# Fitting a minibinder to the response regulator rcp1

This site on rcp1, a response regulator from Sporocytophaga, poses a mixed chemical problem. One helix displays hydrophobic and aromatic side chains right beside lysine and arginines, and a neighbouring strand offers backbone groups for hydrogen bonding. A binder has to cover the greasy surface while accommodating the charges around it.

Target sequence: MPEKKFNKVLLVDDDKINNYINLRLIRRIGLSEEIIVTNNGQEAITYLKKCDKNELPTLILLDINMPVMDGFEFLEEYEKLKVNTVERPMIVVLTTSTNTNDIKKVESSPIAAGYINKPLTEENLLGFIRRNASVV

Starting minibinder, 71 residues: PPVQMTPEQRREFEAAIARMYRFFDKPFALGDGAFTLDEEAAADMEAINRQMLEALGEEKLDRALRELAAQ

Co-folded model of the target and the binder:
Amino acid sequence: MPEKKFNKVLLVDDDKINNYINLRLIRRIGLSEEIIVTNNGQEAITYLKKCDKNELPTLILLDINMPVMDGFEFLEEYEKLKVNTVERPMIVVLTTSTNTNDIKKVESSPIAAGYINKPLTEENLLGFIRRNASVV
Amino acid sequence: PPVQMTPEQRREFEAAIARMYRFFDKPFALGDGAFTLDEEAAADMEAINRQMLEALGEEKLDRALRELAAQ
């Protein structure tokens, strides 16, 4: 049982198998009861624009390499939404890259909490959440 | 190396994968390309997951899904 639950989790990944793996994981560990799945950054932004302030995701799992709108473009577009929230979502970038440029981009983002190297596992996800739960 | 499966295990896994792809094609009321896991969708997902688990078990299933995701 995780010590922290999220009201709503948003998955942003163009690969349906990755989304299924992550969906299975989130449900198995009981991290959230409400899960939204999108297949690119544009679908995710469109969804977020329609959300009421009290219905916004509190955890976002974001893949970098996607068609239409990649993960970095998503981060830029998210900033433009200017969502007035007291509690900012935990935005976690999922990557297979060891490329220092990609890592620097994540670390320099004002809204990304950090990154996890794929594959996503119970251990690395819960470990990340625990390390970042006290930041605010 | 590929996950080893008997012919029966492979048939069951591939059938479940086909169900999984259809699961994500299910239309939702908002129509904005977002998939929301409502109660009915959650039950369907659990049935698909159970089918895969019964065929392969947790460890082999996890490896098989990750192999498929990698290509």

All structures and effects on binding here are computed predictions, not measurements.

At the start, binder helix 1 lays M20, Y21 and F24 against the target helix, around K16, I17 and Y20. A short binder strand pairs with the backbone of target I35 and V37. Binder helices 2 and 3 extend the coverage to target I21, R24, R27 and R28. Each mutant is made from and compared with the reference, the best design so far.

## E58K

Against the reference, the E58K mutant loses on predicted affinity. Binder E58, in helix 3, forms salt bridges with target R24 and R28, whereas lysine finds no lasting partner. The reversal probably replaces attraction with repulsion. The starting design remains the reference.

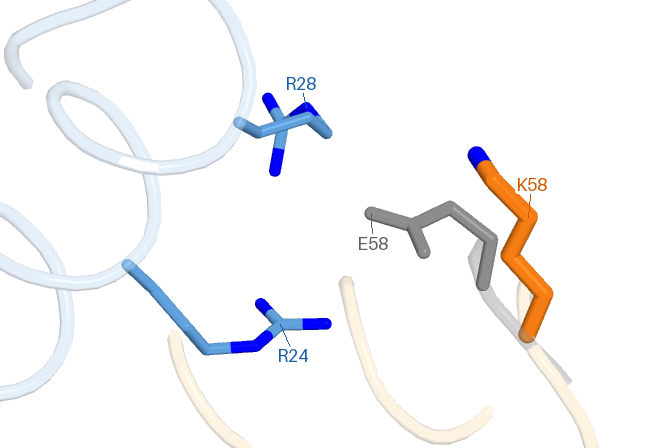
E58K beside target R24 and R28, with the old side chain gray, the new one orange and target residues blue. The close-ups each come from a single predicted structure, whose polar contacts are dashed; the description keeps to bonds found in a majority of the models.

## L53W and L68E

Applied to this binder, L53W with L68E is predicted to be severely detrimental to binding. In binder helix 2, L53 grazes target R24, while tryptophan makes no persistent contact. In helix 3, position 68 still lies against target I17, now bringing a charge to a hydrophobic neighbour. The binder shifts and loses its backbone hydrogen bond to target V37. Either bulk or charge could be responsible, and neither mutation is kept.

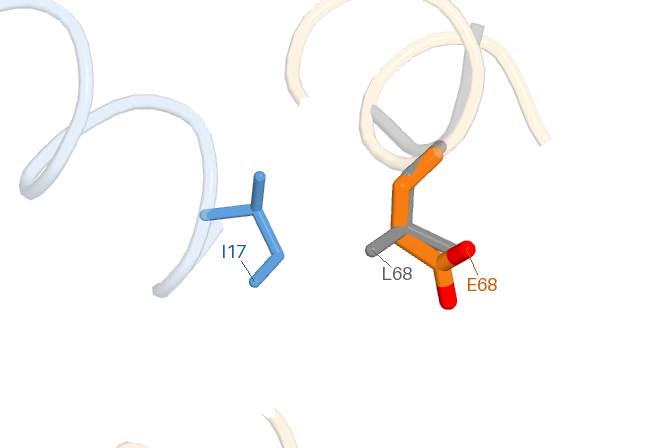
L68E beside target I17.

## F35L

As for F35L, the binder is expected to hold the target more tightly. Both residues, in the binder strand, rest against target V37 and hydrogen-bond to it through the backbone. Leucine may fit more comfortably, but the unchanged contacts do not explain the gain. This mutant becomes the reference.

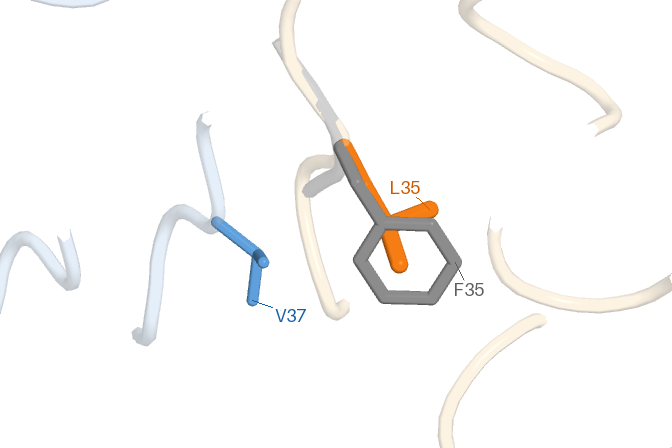
F35L beside target V37.

## F28Q, D44E and N49D

The mutant combining F28Q, D44E and N49D beats the reference on predicted affinity. In binder helix 2, N49 already hydrogen-bonds to target Y20 and R24. Aspartate adds hydrogen bonding to that tyrosine and forms a salt bridge with the arginine, which binder E58 releases. In helix 1, Q28 hydrogen-bonds to target E43, where phenylalanine had no stable partner. Binder position 44 stays out of the interface.

The new charge pair is a plausible source of the gain, but its effect is not isolated. All three mutations carry forward.

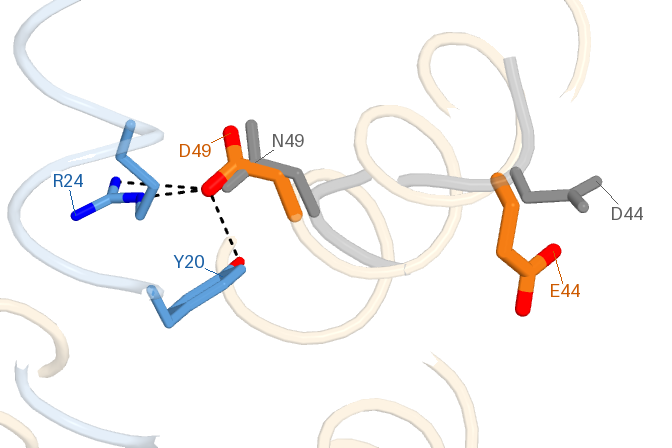
N49D and D44E, with target Y20 and R24.

## D62E

D62E is predicted to be neutral for binding. The longer acid in binder helix 3 reaches target R28, making a salt bridge that aspartate lacked. Binder E58 regains target R24, but binder D49 loses a backbone hydrogen bond with target Y20, so the changes may cancel. The reference keeps D62.

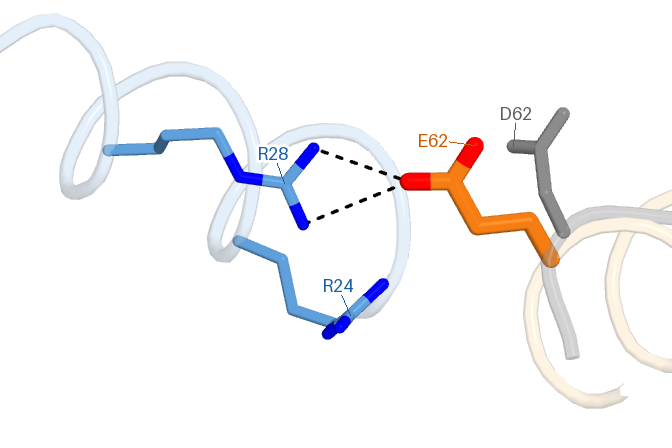
D62E beside target R24 and R28.

## T36I

With T36I, the binder is expected to bind much like the reference. Threonine and isoleucine, both beta-branched and suited to a strand, each lean on target I36. The extra hydrophobicity apparently buys nothing, and binder T36 stays.

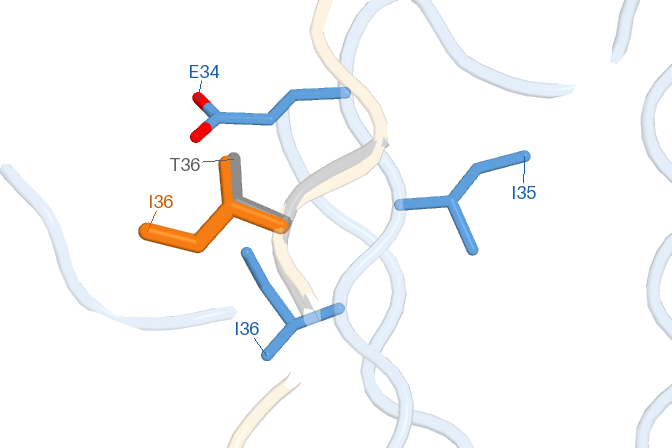
Binder T36I beside target E34, I35 and I36.

## L35F, A42E and E46Q

Against the reference, the L35F, A42E and E46Q mutant loses on computed affinity. The salt bridge to target R27 moves along binder helix 2 from position 46 to 42, where alanine only brushed it. Binder F35 retains its contacts with target V37, but the strand loosens elsewhere: binder T36 leaves target I36, and binder L37 loses its backbone bond to target I35. Undoing the favorable F35L probably contributes, though the effects cannot be separated. None is kept.

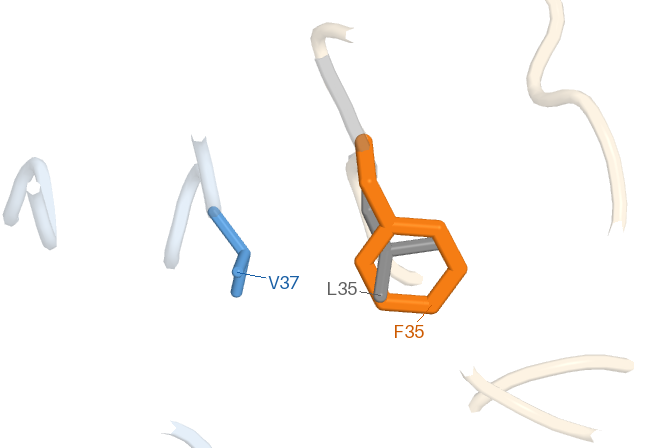
L35F beside target V37.

## F24W

Applied to this binder, F24W is predicted to be detrimental. Binder F24, in helix 1, nestles among target K16, N19, Y20, L23 and V37. Tryptophan adds a hydrogen bond to the backbone of target K16 but gives up target L23. Meanwhile binder M20 and D25 lose target K16, and binder L35 no longer packs against target V37. The larger ring seems to disturb a close fit, so F24 stays.

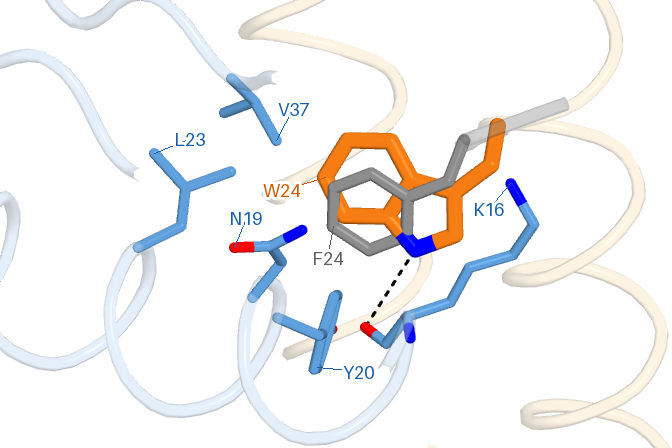
F24W among target K16, N19, Y20, L23 and V37.

## Y21Q, L35F and E46L

With Y21Q, L35F and E46L together, modelled binding is far looser. In binder helix 1, Q21 keeps the tyrosine's contact with target K16 but not with target I17. Binder L46 cannot form the salt bridge to target R27. Binder F35 holds target V37, yet packing against target I35 and I36 is lost. These losses may add up, and the reference stands.

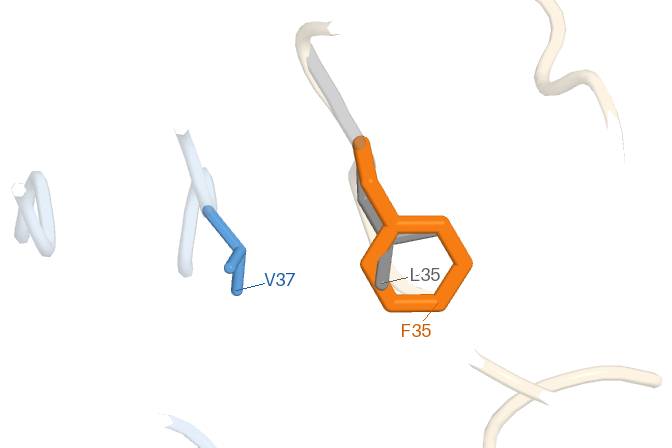
L35F with target V37.

## E58Q

The E58Q mutant ties with the reference on predicted affinity. In this background binder E58 has no persistent contact, and glutamine only skims target R24. Removing the charge may be gentler than reversing it, particularly now that binder D49 pairs with that arginine. E58 is retained.

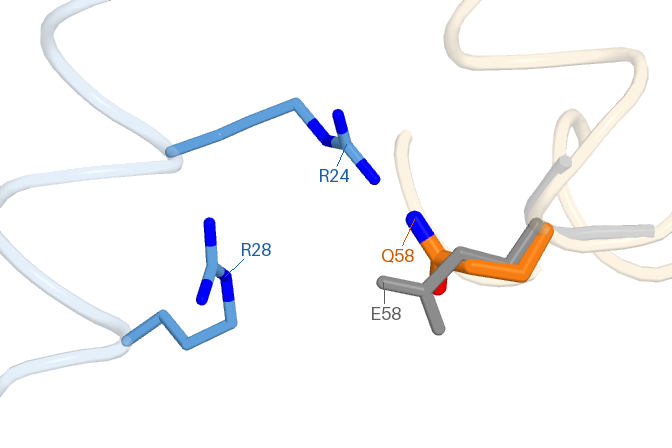
E58Q beside target R24 and R28.

## Y21D

On this binder, Y21D is predicted to be neutral. Aspartate stays against target K16 but loses the ring's contact with target I17. Either that contact is dispensable or an acid near the lysine compensates. The reference keeps Y21.

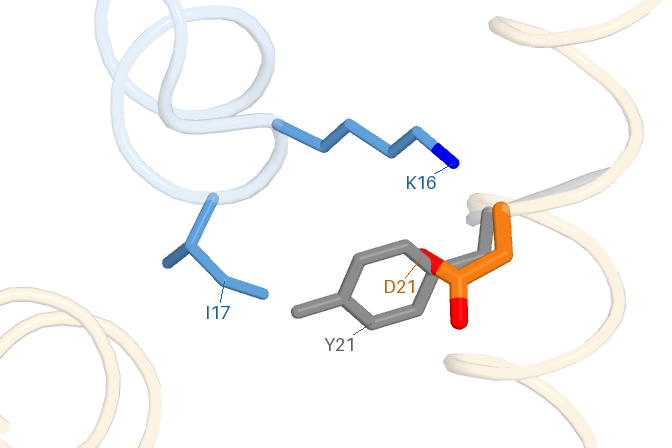
Y21D beside target K16 and I17.

## D25Y and L61I

As for D25Y with L61I, the binder is expected to bind more loosely. Position 25, in binder helix 1, trades a salt bridge with target K16 for simple packing. Position 61, in helix 3, grazes target R24 either way. The lost charge pair is the more visible suspect, though it is not tested alone. Both mutations are dropped.

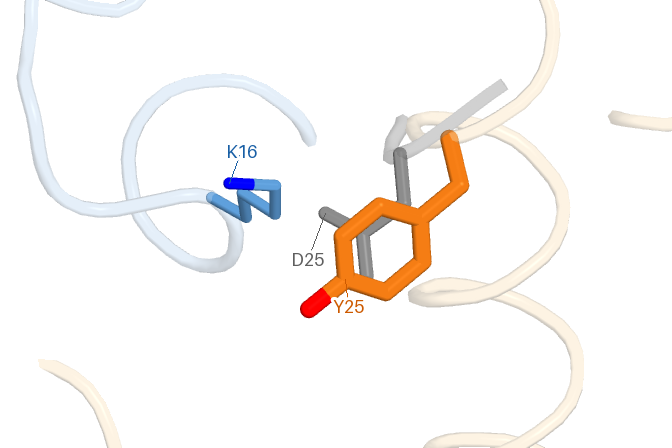
D25Y beside target K16.

## F23W and P27Y

Against the reference, the F23W and P27Y mutant wins on predicted affinity. In binder helix 1, W23 settles onto target L23, which phenylalanine scarcely reached. Binder position 27 has no lasting target contact before or after, although replacing proline could relax the helix. Binder helix 3 also gains contacts with target I21 and R24, while binder D25 loses its bridge to target K16. Credit belongs to the pair, and both enter the reference.

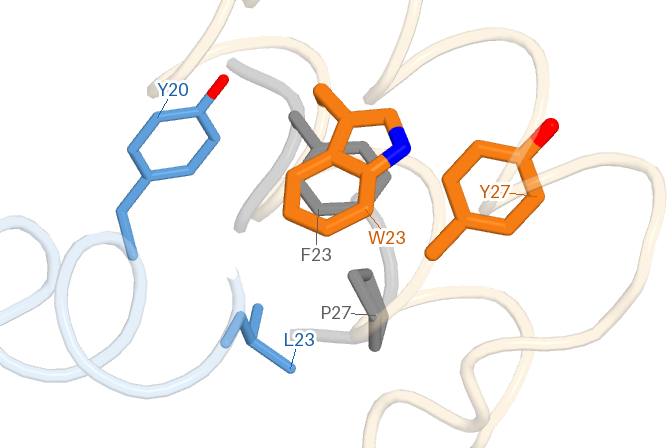
F23W and P27Y, with target Y20 and L23.

## E46Q

Applied alone, E46Q is predicted to be neutral for binding. The salt bridge from binder E46 to target R27 dwindles to a glancing contact. Perhaps that pair earns little more than it costs to strip water from its charges. E46 stays.

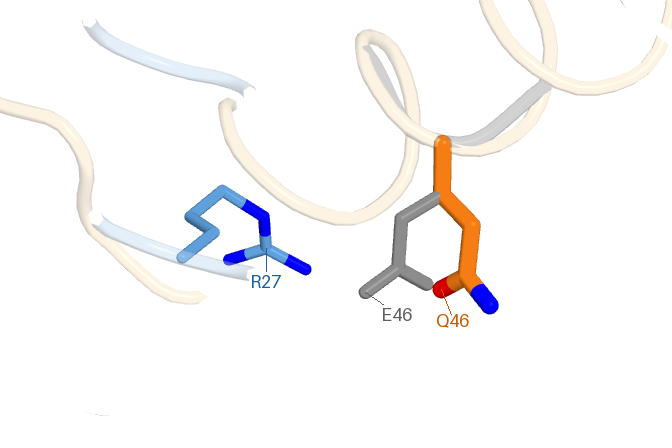
E46Q beside target R27.

## Y21W, I48L and L65N

With Y21W, I48L and L65N, the binder is expected to bind far more loosely. Binder W21 preserves contact with target K16 and I17, and L48 in helix 2 meets target Y20 more fully than isoleucine did. In helix 3, L65 spans target I21 and R24, whereas asparagine reaches only the isoleucine. Binder F24 also loses target L23. A polar group in a hydrophobic seat is a plausible cause, but the other mutations may share the blame. None carries forward.

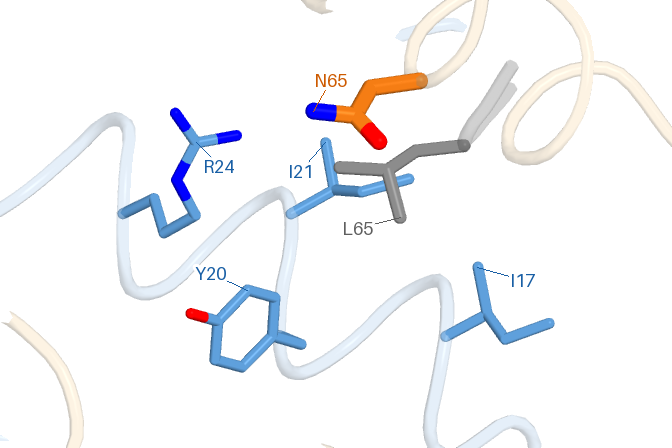
L65N with target I17, Y20, I21 and R24.

## M45K

The M45K mutant ties with the reference on computed affinity. Binder M45, in helix 2, touches target Y20, L23, R24 and R27. Lysine leaves the arginines but keeps the tyrosine and leucine, adding a backbone hydrogen bond with target Y20. Its aliphatic stem presumably stands in for methionine. The reference is unchanged.

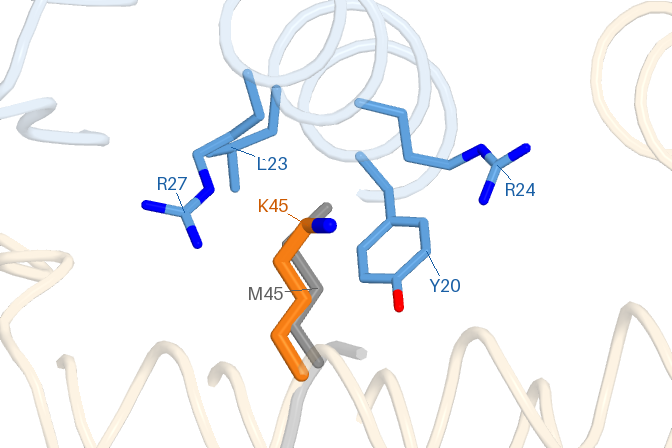
M45K among target Y20, L23, R24 and R27.

## The resulting design

The overall best is the F23W and P27Y mutant, which also carries F28Q, F35L, D44E and N49D. It is predicted to bind far better than the start, with a confidently modelled interface.

Final sequence: PPVQMTPEQRREFEAAIARMYRWFDKYQALGDGALTLDEEAAAEMEAIDRQMLEALGEEKLDRALRELAAQ

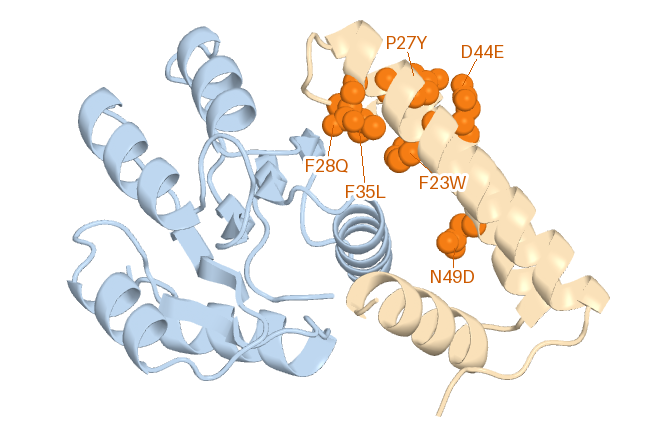
The final complex, with the target pale blue, the binder pale orange and side chains that differ from the start as orange spheres.

## What this target wants

The predictions favor a binder that covers the target helix while staying paired with the strand at target I35 and V37. Binder position 35 does better with leucine than phenylalanine, and position 24 with phenylalanine than tryptophan. Binder W23 on target L23 is favored in company with Y27. Leucines at binder 65 and 68 look worth keeping, although their polar replacements fare badly only in combinations and are never tried alone.

Around this core, the best design places binder D49 against target Y20 and R24, and binder E58 against target R24 and R28. Salt bridges are not automatically valuable: adding one at binder 62 or removing one at 46 changes little. Binder positions 21, 36 and 45 also tolerate the single substitutions tried. The predictions argue against a positive charge at binder 58, extra bulk at 24 or 35, and combinations that loosen the strand pairing.